The surface this nanobody covers is made of two helical stretches and an adjoining loop on an NYN domain-containing protein from unclassified Verrucomicrobiota. All structures and effects described here are computed predictions about the interface, not measurements.

Target sequence: MRYEAAHLLVDGYSIIYAWPPLRAALRRNLEGARDRLVAALTPIQDATGIRVTIVFDSRHGSRVSAGELPAGVDVVFTRKGMTADGWIERVVARAGTPAQFLAATNDHAEATMVRSLGGQVITAEELQDWLESETDAVRRTVVRLRENDHERFLRGDG

Starting nanobody: EVQLVESGGGLVQAGGSLRLSCAASGSTSSIITRRWYRQAPGKQRELVASINSRGRTYYVDSVKGRFTISRDNAENTLYLQMNSLKPEDTAVYYCWDLDGESNEPAYWGQGTQVTVSS

In silico complex, binder last:
Amino acid sequence: MRYEAAHLLVDGYSIIYAWPPLRAALRRNLEGARDRLVAALTPIQDATGIRVTIVFDSRHGSRVSAGELPAGVDVVFTRKGMTADGWIERVVARAGTPAQFLAATNDHAEATMVRSLGGQVITAEELQDWLESETDAVRRTVVRLRENDHERFLRGDG
Amino acid sequence: EVQLVESGGGLVQAGGSLRLSCAASGSTSSIITRRWYRQAPGKQRELVASINSRGRTYYVDSVKGRFTISRDNAENTLYLQMNSLKPEDTAVYYCWDLDGESNEPAYWGQGTQVTVSS
Repeated sequence: MRYEAAHLLVDGYSIIYAWPPLRAALRRNLEGARDRLVAALTPIQDATGIRVTIVFDSRHGSRVSAGELPAGVDVVFTRKGMTADGWIERVVARAGTPAQFLAATNDHAEATMVRSLGGQVITAEELQDWLESETDAVRRTVVRLRENDHERFLRGDG
Repeated sequence: EVQLVESGGGLVQAGGSLRLSCAASGSTSSIITRRWYRQAPGKQRELVASINSRGRTYYVDSVKGRFTISRDNAENTLYLQMNSLKPEDTAVYYCWDLDGESNEPAYWGQGTQVTVSS
């Protein structure tokens, strides 16, 4: 496991703006961009068991159109007047073990404050690298299984 | 509940200085982070500086070395010392407080105008 954390806290719009496909989707449909982010982050929970909370400011609506979220994946919309980075900072500040939290953001102010409280931080680029690494591991396993099946089939079914 | 009142804004020449104050009243003992934001006409509100309960500070690049955030816990007052002011610093400045014990939204002041003339 690349990161030692129990809970990934994601500054949702910070990540959406940092990932070109999601930023492009935002121009068409804000709810759709949020849905795509939720879907993109689900493999982390599946692969690692780390709880995922994706935090959005509520300035532009408060819906995700995906149905029920998987266990261990949550979406939070902050109340009016609360920023996503403020919400994340409060969670880390209240924790008995702040190091359990990994905050995903490109906002330098947010990163500075989370670290000062004892929490961990990754950038949007580091998060993307982590997702690709977890996705590649799953894909390699599926390819290996398919190659083994082809070898059995070609050998006349040993 | 917390009420925030900014003061100390005004008109100043470029190169000059101002000190902004934000007096907090009400249930302030659990405030964990205090910030200054600013909003220029036609622009989005932006972070200027932040200070948390452990004394850690952050400044946006455009004000580093010129602005200093500080807090006086005994007086429940947040300060922003603004030196070497530029016309680009012209904005309404807002203070912002985050309560660590409440689930309420963060608190905002009503703002104080700073105008820097060339």

Numbering runs sequentially along each chain and follows no antibody convention. Each round mutates the parent, the best nanobody so far, and is judged against it.

## Round 1: Leu98

Glutamine in place of Leu98, in CDR3, is predicted to bind much worse. The leucine rests against the target's Met82, Gly86 and Arg90, whereas the variant has no reliable pose. A polar amide probably suits this spot less than a hydrocarbon does.

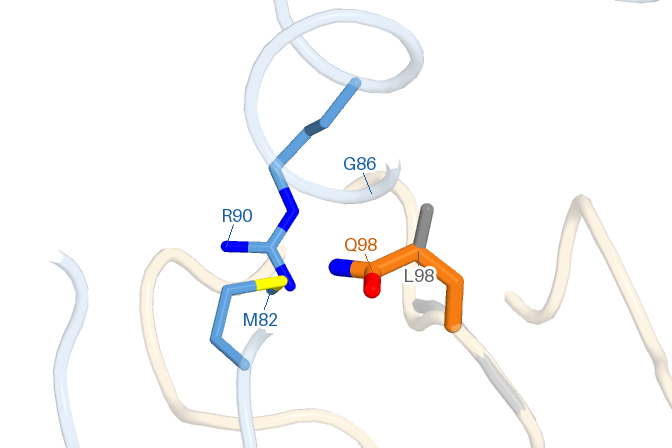
Glutamine in place of Leu98, overlaid on the parent's pose near target Met82, Gly86 and Arg90, with the old side chain gray, the new one orange and target residues blue. Here and below, any dashes link polar atoms that lie close in one sampled model; only those that persist from model to model count as bonds in the text.

## Round 2: Arg54 and Arg56

With threonine in place of Arg54 and serine in place of Arg56, both in CDR2, the modelled interaction gets stronger. Arg54 lies against target Leu117, and Arg56 against Thr112, Met113 and Ser116; their replacements only graze this helix. Reduced contact does not explain a gain, though shedding long, charged chains beside a partly nonpolar surface may help. The pair is carried forward.

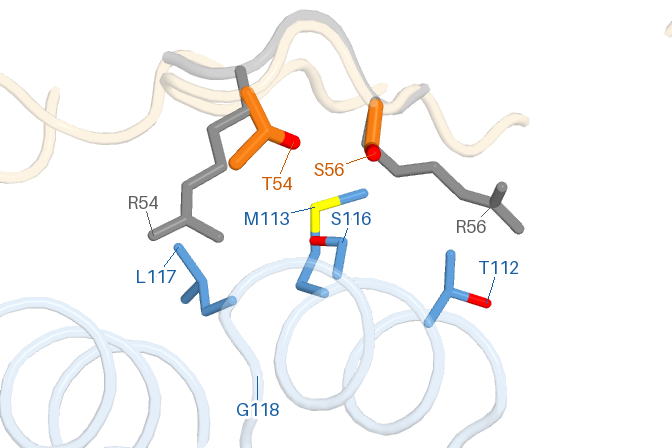
Threonine in place of Arg54 and serine in place of Arg56, beside target Thr112, Met113, Ser116 and Leu117.

## Round 3: Leu98

Tyrosine in place of Leu98 is predicted to destabilize the complex greatly. The parent's leucine fits among target Met82, Gly86, Glu89 and Arg90, but the variant cannot be placed with confidence. A rigid ring may be too large here.

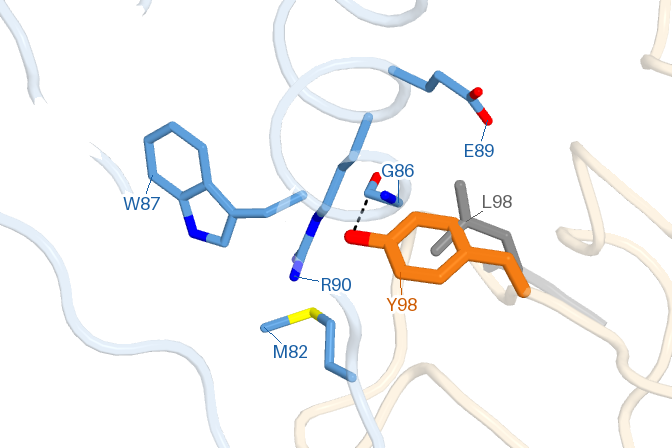
Tyrosine in place of Leu98, near target Met82, Gly86, Glu89 and Arg90.

## Round 4: Tyr58

Threonine in place of Tyr58, in CDR2, is predicted to be very harmful. The tyrosine ring covers target His108 and Ala109, and without it no dependable pose emerges. Threonine is probably too short to span that surface.

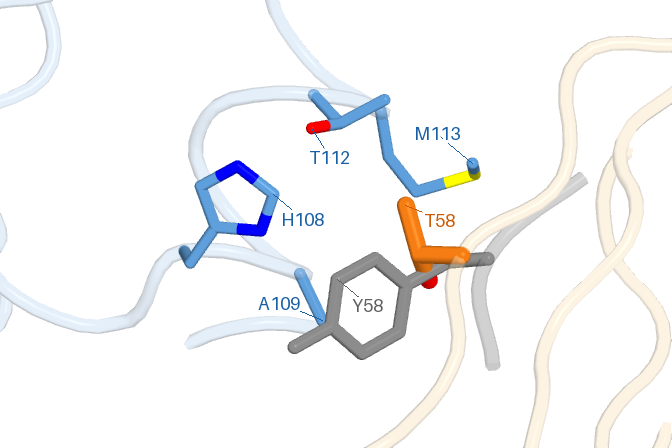
Threonine in place of Tyr58, near target His108 and Ala109.

## Round 5: Arg35

Leucine in place of Arg35, in CDR1, leaves predicted binding about the same. Arg35 forms salt bridges with target Asp85 and Glu89, which leucine cannot do. The nanobody adopts a different pose, with Leu35 just brushing target His7, so the tie does not show that the arginine is dispensable in the original pose. The parent stays.

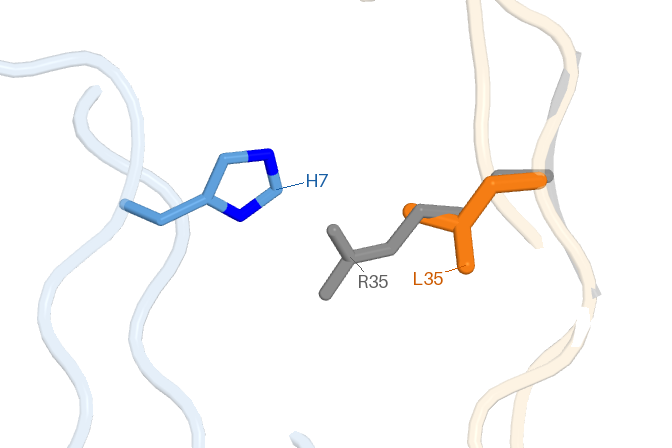
Leucine in place of Arg35 near target His7, with the parent overlaid on the new pose.

## Round 6: Tyr58

With asparagine in place of Tyr58, the modelled interaction gets much weaker. The ring's contact with target His108 and Ala109 gives way to an uncertain pose. Asparagine can hydrogen bond, as tyrosine can, but lacks its broad face.

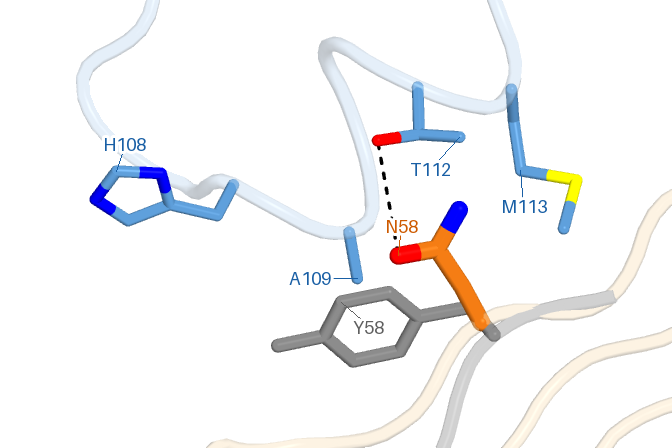
Asparagine in place of Tyr58, near target His108 and Ala109.

## Round 7: Asn52 and Glu104

A variant with tyrosine in place of Asn52 (CDR2) and arginine in place of Glu104 (CDR3) is predicted to bind far worse. In the parent, Asn52 touches target Met113 and hydrogen bonds to Ser116, while the Glu104 backbone bonds to target Arg90. The variant has no trustworthy pose. Crowding at 52 or charge repulsion at 104 could be responsible.

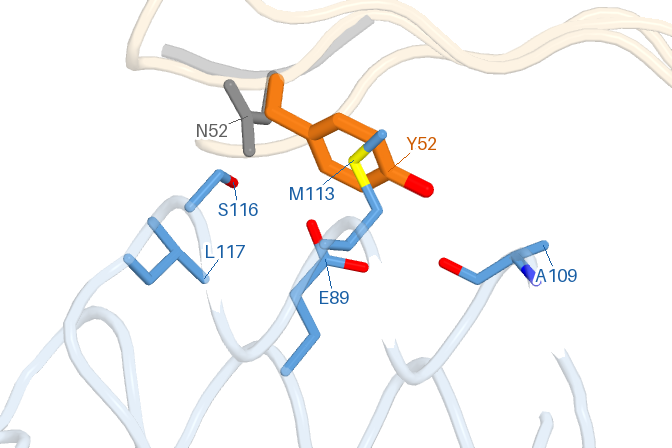
Tyrosine in place of Asn52, overlaid on the parent's pose near target Met113 and Ser116.

## Round 8: Leu98

Phenylalanine in place of Leu98 is predicted to be very harmful. Leucine's fit against target Met82, Gly86, Glu89 and Arg90 has no confidently modelled successor. Phenylalanine is also hydrophobic and lacks tyrosine's hydroxyl, which suggests that size and shape are the problem.

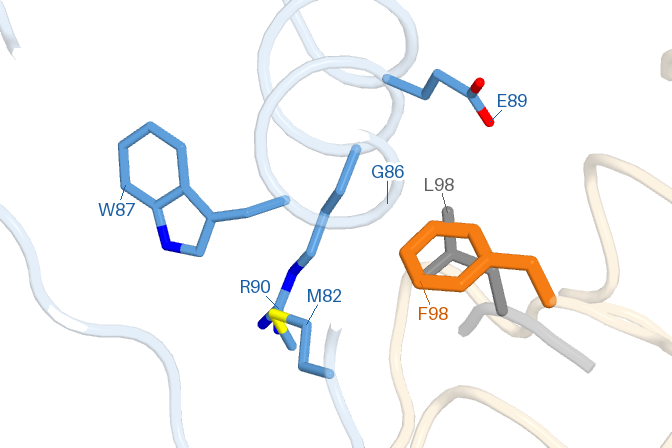
Phenylalanine in place of Leu98, near target Met82, Gly86, Glu89 and Arg90.

## Round 9: Thr54 and Ser102

Phenylalanine in place of Thr54, with leucine in place of Ser102 in CDR3, is predicted to destabilize the complex severely. Thr54 only skims target Ser116 and Leu117, and Ser102 skims Arg90 and Arg94. The bulkier pair yields no reliable pose, so light contact need not mean room to fill.

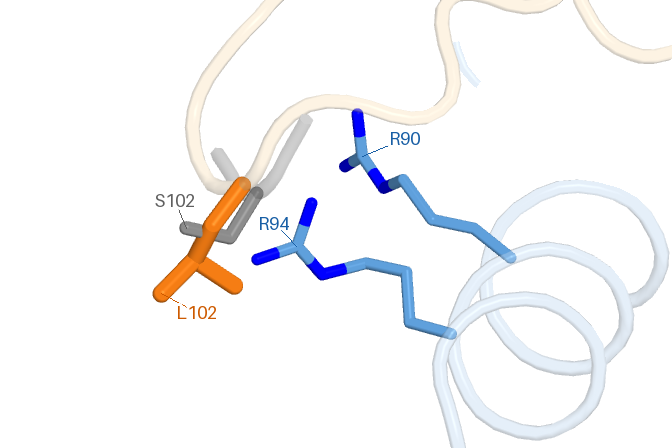
Leucine in place of Ser102, near target Arg90 and Arg94.

## Round 10: Leu98

Tryptophan in place of Leu98 is predicted to bind much worse, and the pose is again uncertain. Leucine sits against target Gly86, between Met82, Glu89 and Arg90. Glycine leaves the helix backbone exposed, plausibly forming a shallow hollow too tight for a double ring.

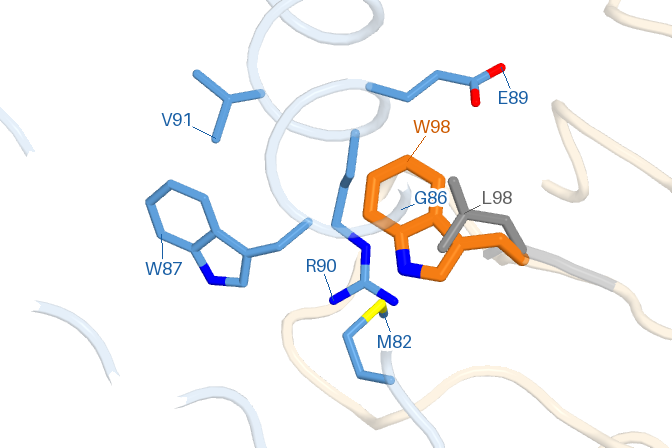
Tryptophan in place of Leu98, overlaid on the parent's pose near target Met82, Gly86, Glu89 and Arg90.

## Round 11: Tyr58

The modelled interaction gets far weaker with leucine in place of Tyr58, and no convincing pose remains. Hydrophobicity alone seems insufficient over target His108 and Ala109. Like threonine and asparagine, leucine lacks the reach and flatness of the tyrosine ring.

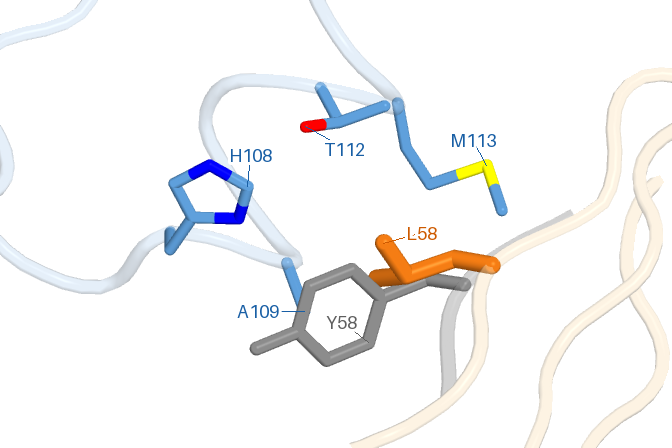
Leucine in place of Tyr58, near target His108 and Ala109.

## Round 12: Asn52 and Thr54

Aspartate in place of Asn52 and histidine in place of Thr54 are together predicted to be very harmful. The parent's contacts with target Met113, Ser116 and Leu117 give way to an unresolved pose. Aspartate trades a hydrogen bond donor for a negative charge and histidine adds bulk; either could matter.

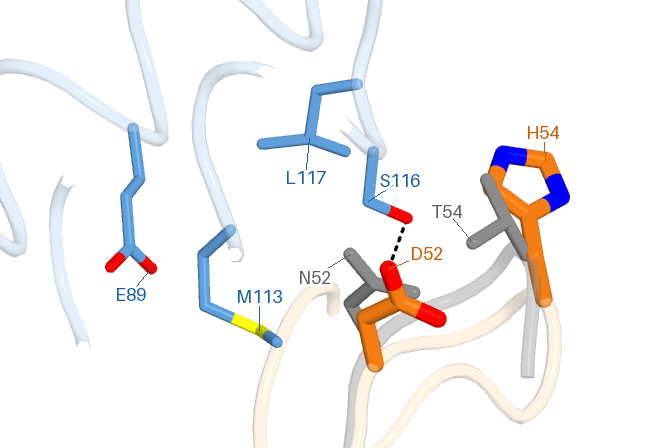
Aspartate in place of Asn52 and histidine in place of Thr54, near target Met113, Ser116 and Leu117.

## Round 13: Ser102 and Ala106

With tyrosine in place of Ser102 and asparagine in place of Ala106, both in CDR3, the nanobody is predicted to bind worse. Ser102 lies at the fringe of target Arg90 and Arg94, and Ala106 leans on target Met82. The variant's pose is unreliable, and extra bulk at either position might disturb the loop.

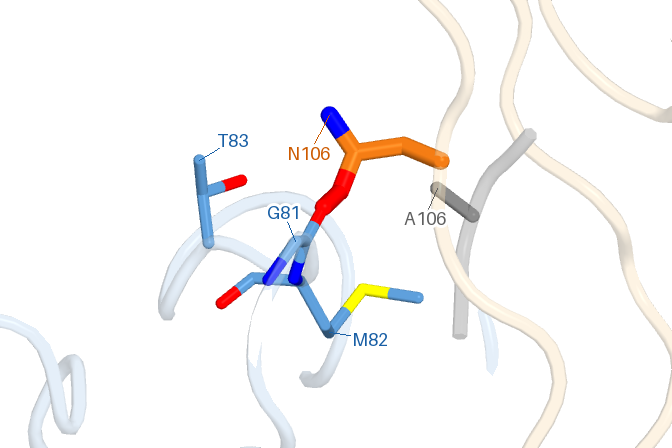
Asparagine in place of Ala106, near target Gly81, Met82 and Thr83.

## Round 14: Glu101

Aspartate in place of Glu101, in CDR3, is predicted to stabilize the complex greatly. Glu101 hardly reaches target Arg94, whereas Asp101 hydrogen bonds through its backbone to target Arg90. The nanobody's Trp96 also gains a hydrogen bond to the backbone of target Gly81. The charge is unchanged, so the shorter side chain probably lets the loop settle differently. This variant becomes the parent.

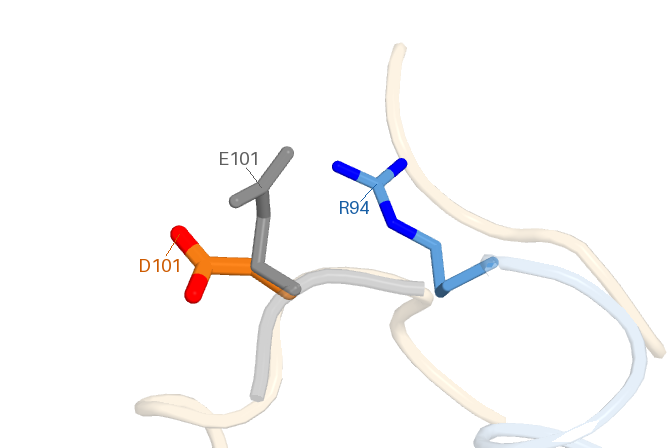
Aspartate in place of Glu101, near target Arg94.

## Round 15: Ala106

Tyrosine in place of Ala106 is predicted to bind far worse. It keeps alanine's contact with target Met82, adds Gly81 and hydrogen bonds to the Lys80 backbone. The nanobody's Ser102 and Pro105 gain contacts too. However, its Trp96 and Asp101 lose their new hydrogen bonds, and Tyr58 leaves target Thr112. The ring seems to win local contacts by shifting the wider interface.

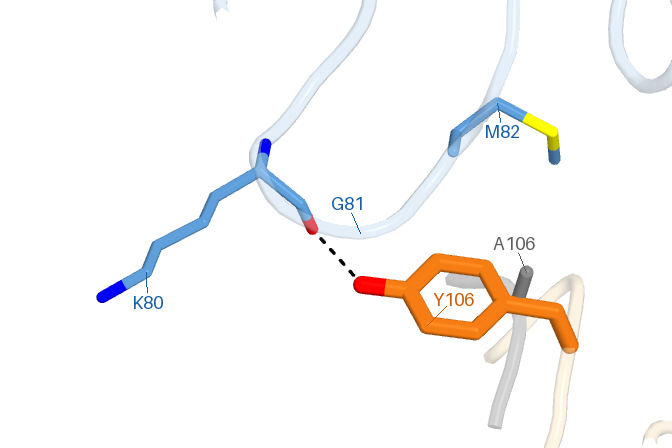
Tyrosine in place of Ala106, near target Lys80, Gly81 and Met82.

## Round 16: Thr54 and Ser102

With arginine in place of Thr54 and glycine in place of Ser102, the modelled interaction gets much weaker. Where the old residues scarcely touch, Arg54 meets target Leu117 and bonds to the Ser116 backbone, and the Gly102 backbone bonds to target Arg90. The nanobody's Gly100 and Pro105 also gain contacts, while Asp101 and Glu104 lose their backbone bonds to Arg90. This mixed exchange does not clearly explain so large a loss.

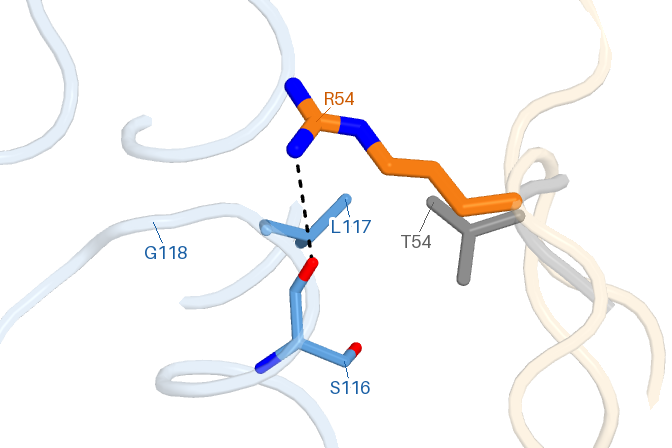
Arginine in place of Thr54, near target Ser116 and Leu117.

## Round 17: Asp99 and Glu104

Tyrosine in place of Asp99 and aspartate in place of Glu104, both in CDR3, are together predicted to be helpful. Position 99 keeps its backbone bond to target Arg90, while 104 exchanges its own for a salt bridge with target Arg79. The nanobody's Gly100 and Ser102 gain backbone bonds to Arg90, and Ile32 reaches target Ala93. Asp101 loses its bond to Arg90, and Leu98 its contact with target Glu89. The charge pairing may contribute, but neither mutation is tested alone. Both join the parent.

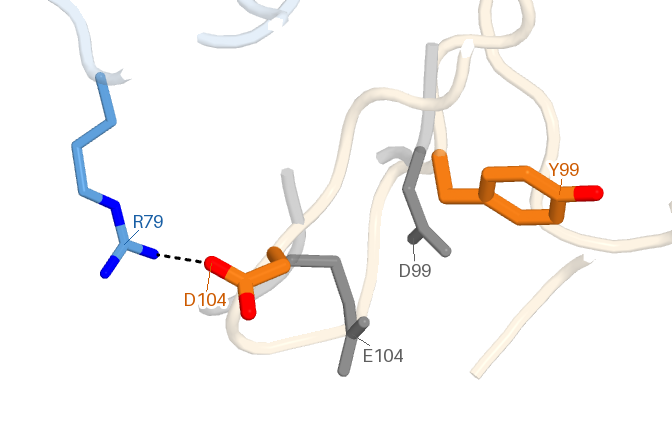
Tyrosine in place of Asp99 and aspartate in place of Glu104, with target Arg79.

## Round 18: Thr54 and Asn103

Tyrosine in place of Thr54, with aspartate in place of Asn103 in CDR3, is predicted to destabilize the complex greatly. Tyr54 presses on target Leu117, which threonine only grazes, but position 103 loses its backbone bond to target Arg79 and keeps only slight contact. Either the added bulk or the lost bond could be the cause.

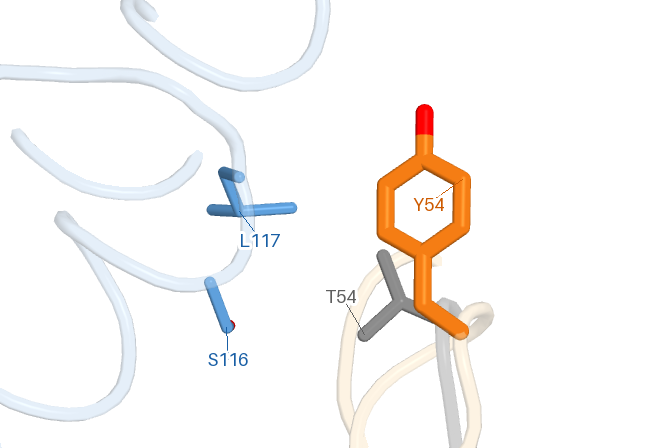
Tyrosine in place of Thr54, near target Ser116 and Leu117.

## What the target wants

The best design comes from round 17, carries Thr54, Ser56, Tyr99, Asp101 and Asp104, and is predicted to bind far better than the start.

Final nanobody: EVQLVESGGGLVQAGGSLRLSCAASGSTSSIITRRWYRQAPGKQRELVASINSTGSTYYVDSVKGRFTISRDNAENTLYLQMNSLKPEDTAVYYCWDLYGDSNDPAYWGQGTQVTVSS

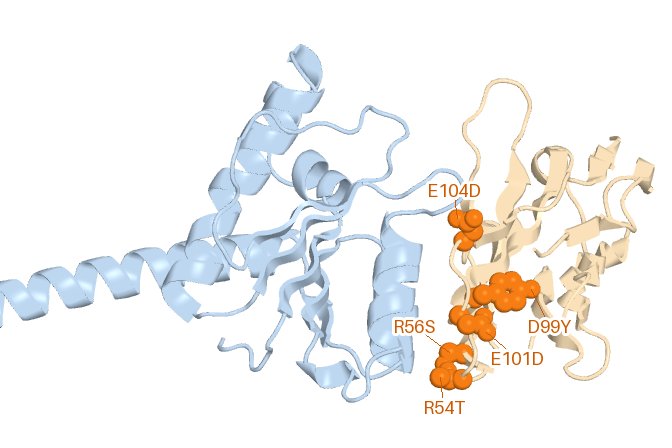
The final complex, with the target pale blue, the nanobody pale orange and the side chains that differ from the start as orange spheres.

The predictions favor keeping the nanobody's Leu98 against target Met82, Gly86 and Arg90, where glutamine and aromatic rings fare poorly. They also favor Tyr58 over target His108, Ala109 and Thr112, in preference to smaller side chains.

The polar contacts call for a CDR3 backbone that hydrogen bonds to target Arg79, Arg90 and Arg94, with aspartate at 101 and, tested only alongside Tyr99, at 104. In this pose the nanobody's Arg35 pairs with target Asp85 and Glu89, Thr33 bonds to Glu89, Asn52 to Ser116, and Trp96 and Trp108 to the Gly81 backbone.

At the edges, the predictions lean toward small residues: Ala106 and, on evidence from paired mutations only, Thr54, Ser56 and Ser102. They discourage adding bulk there merely to gain contacts.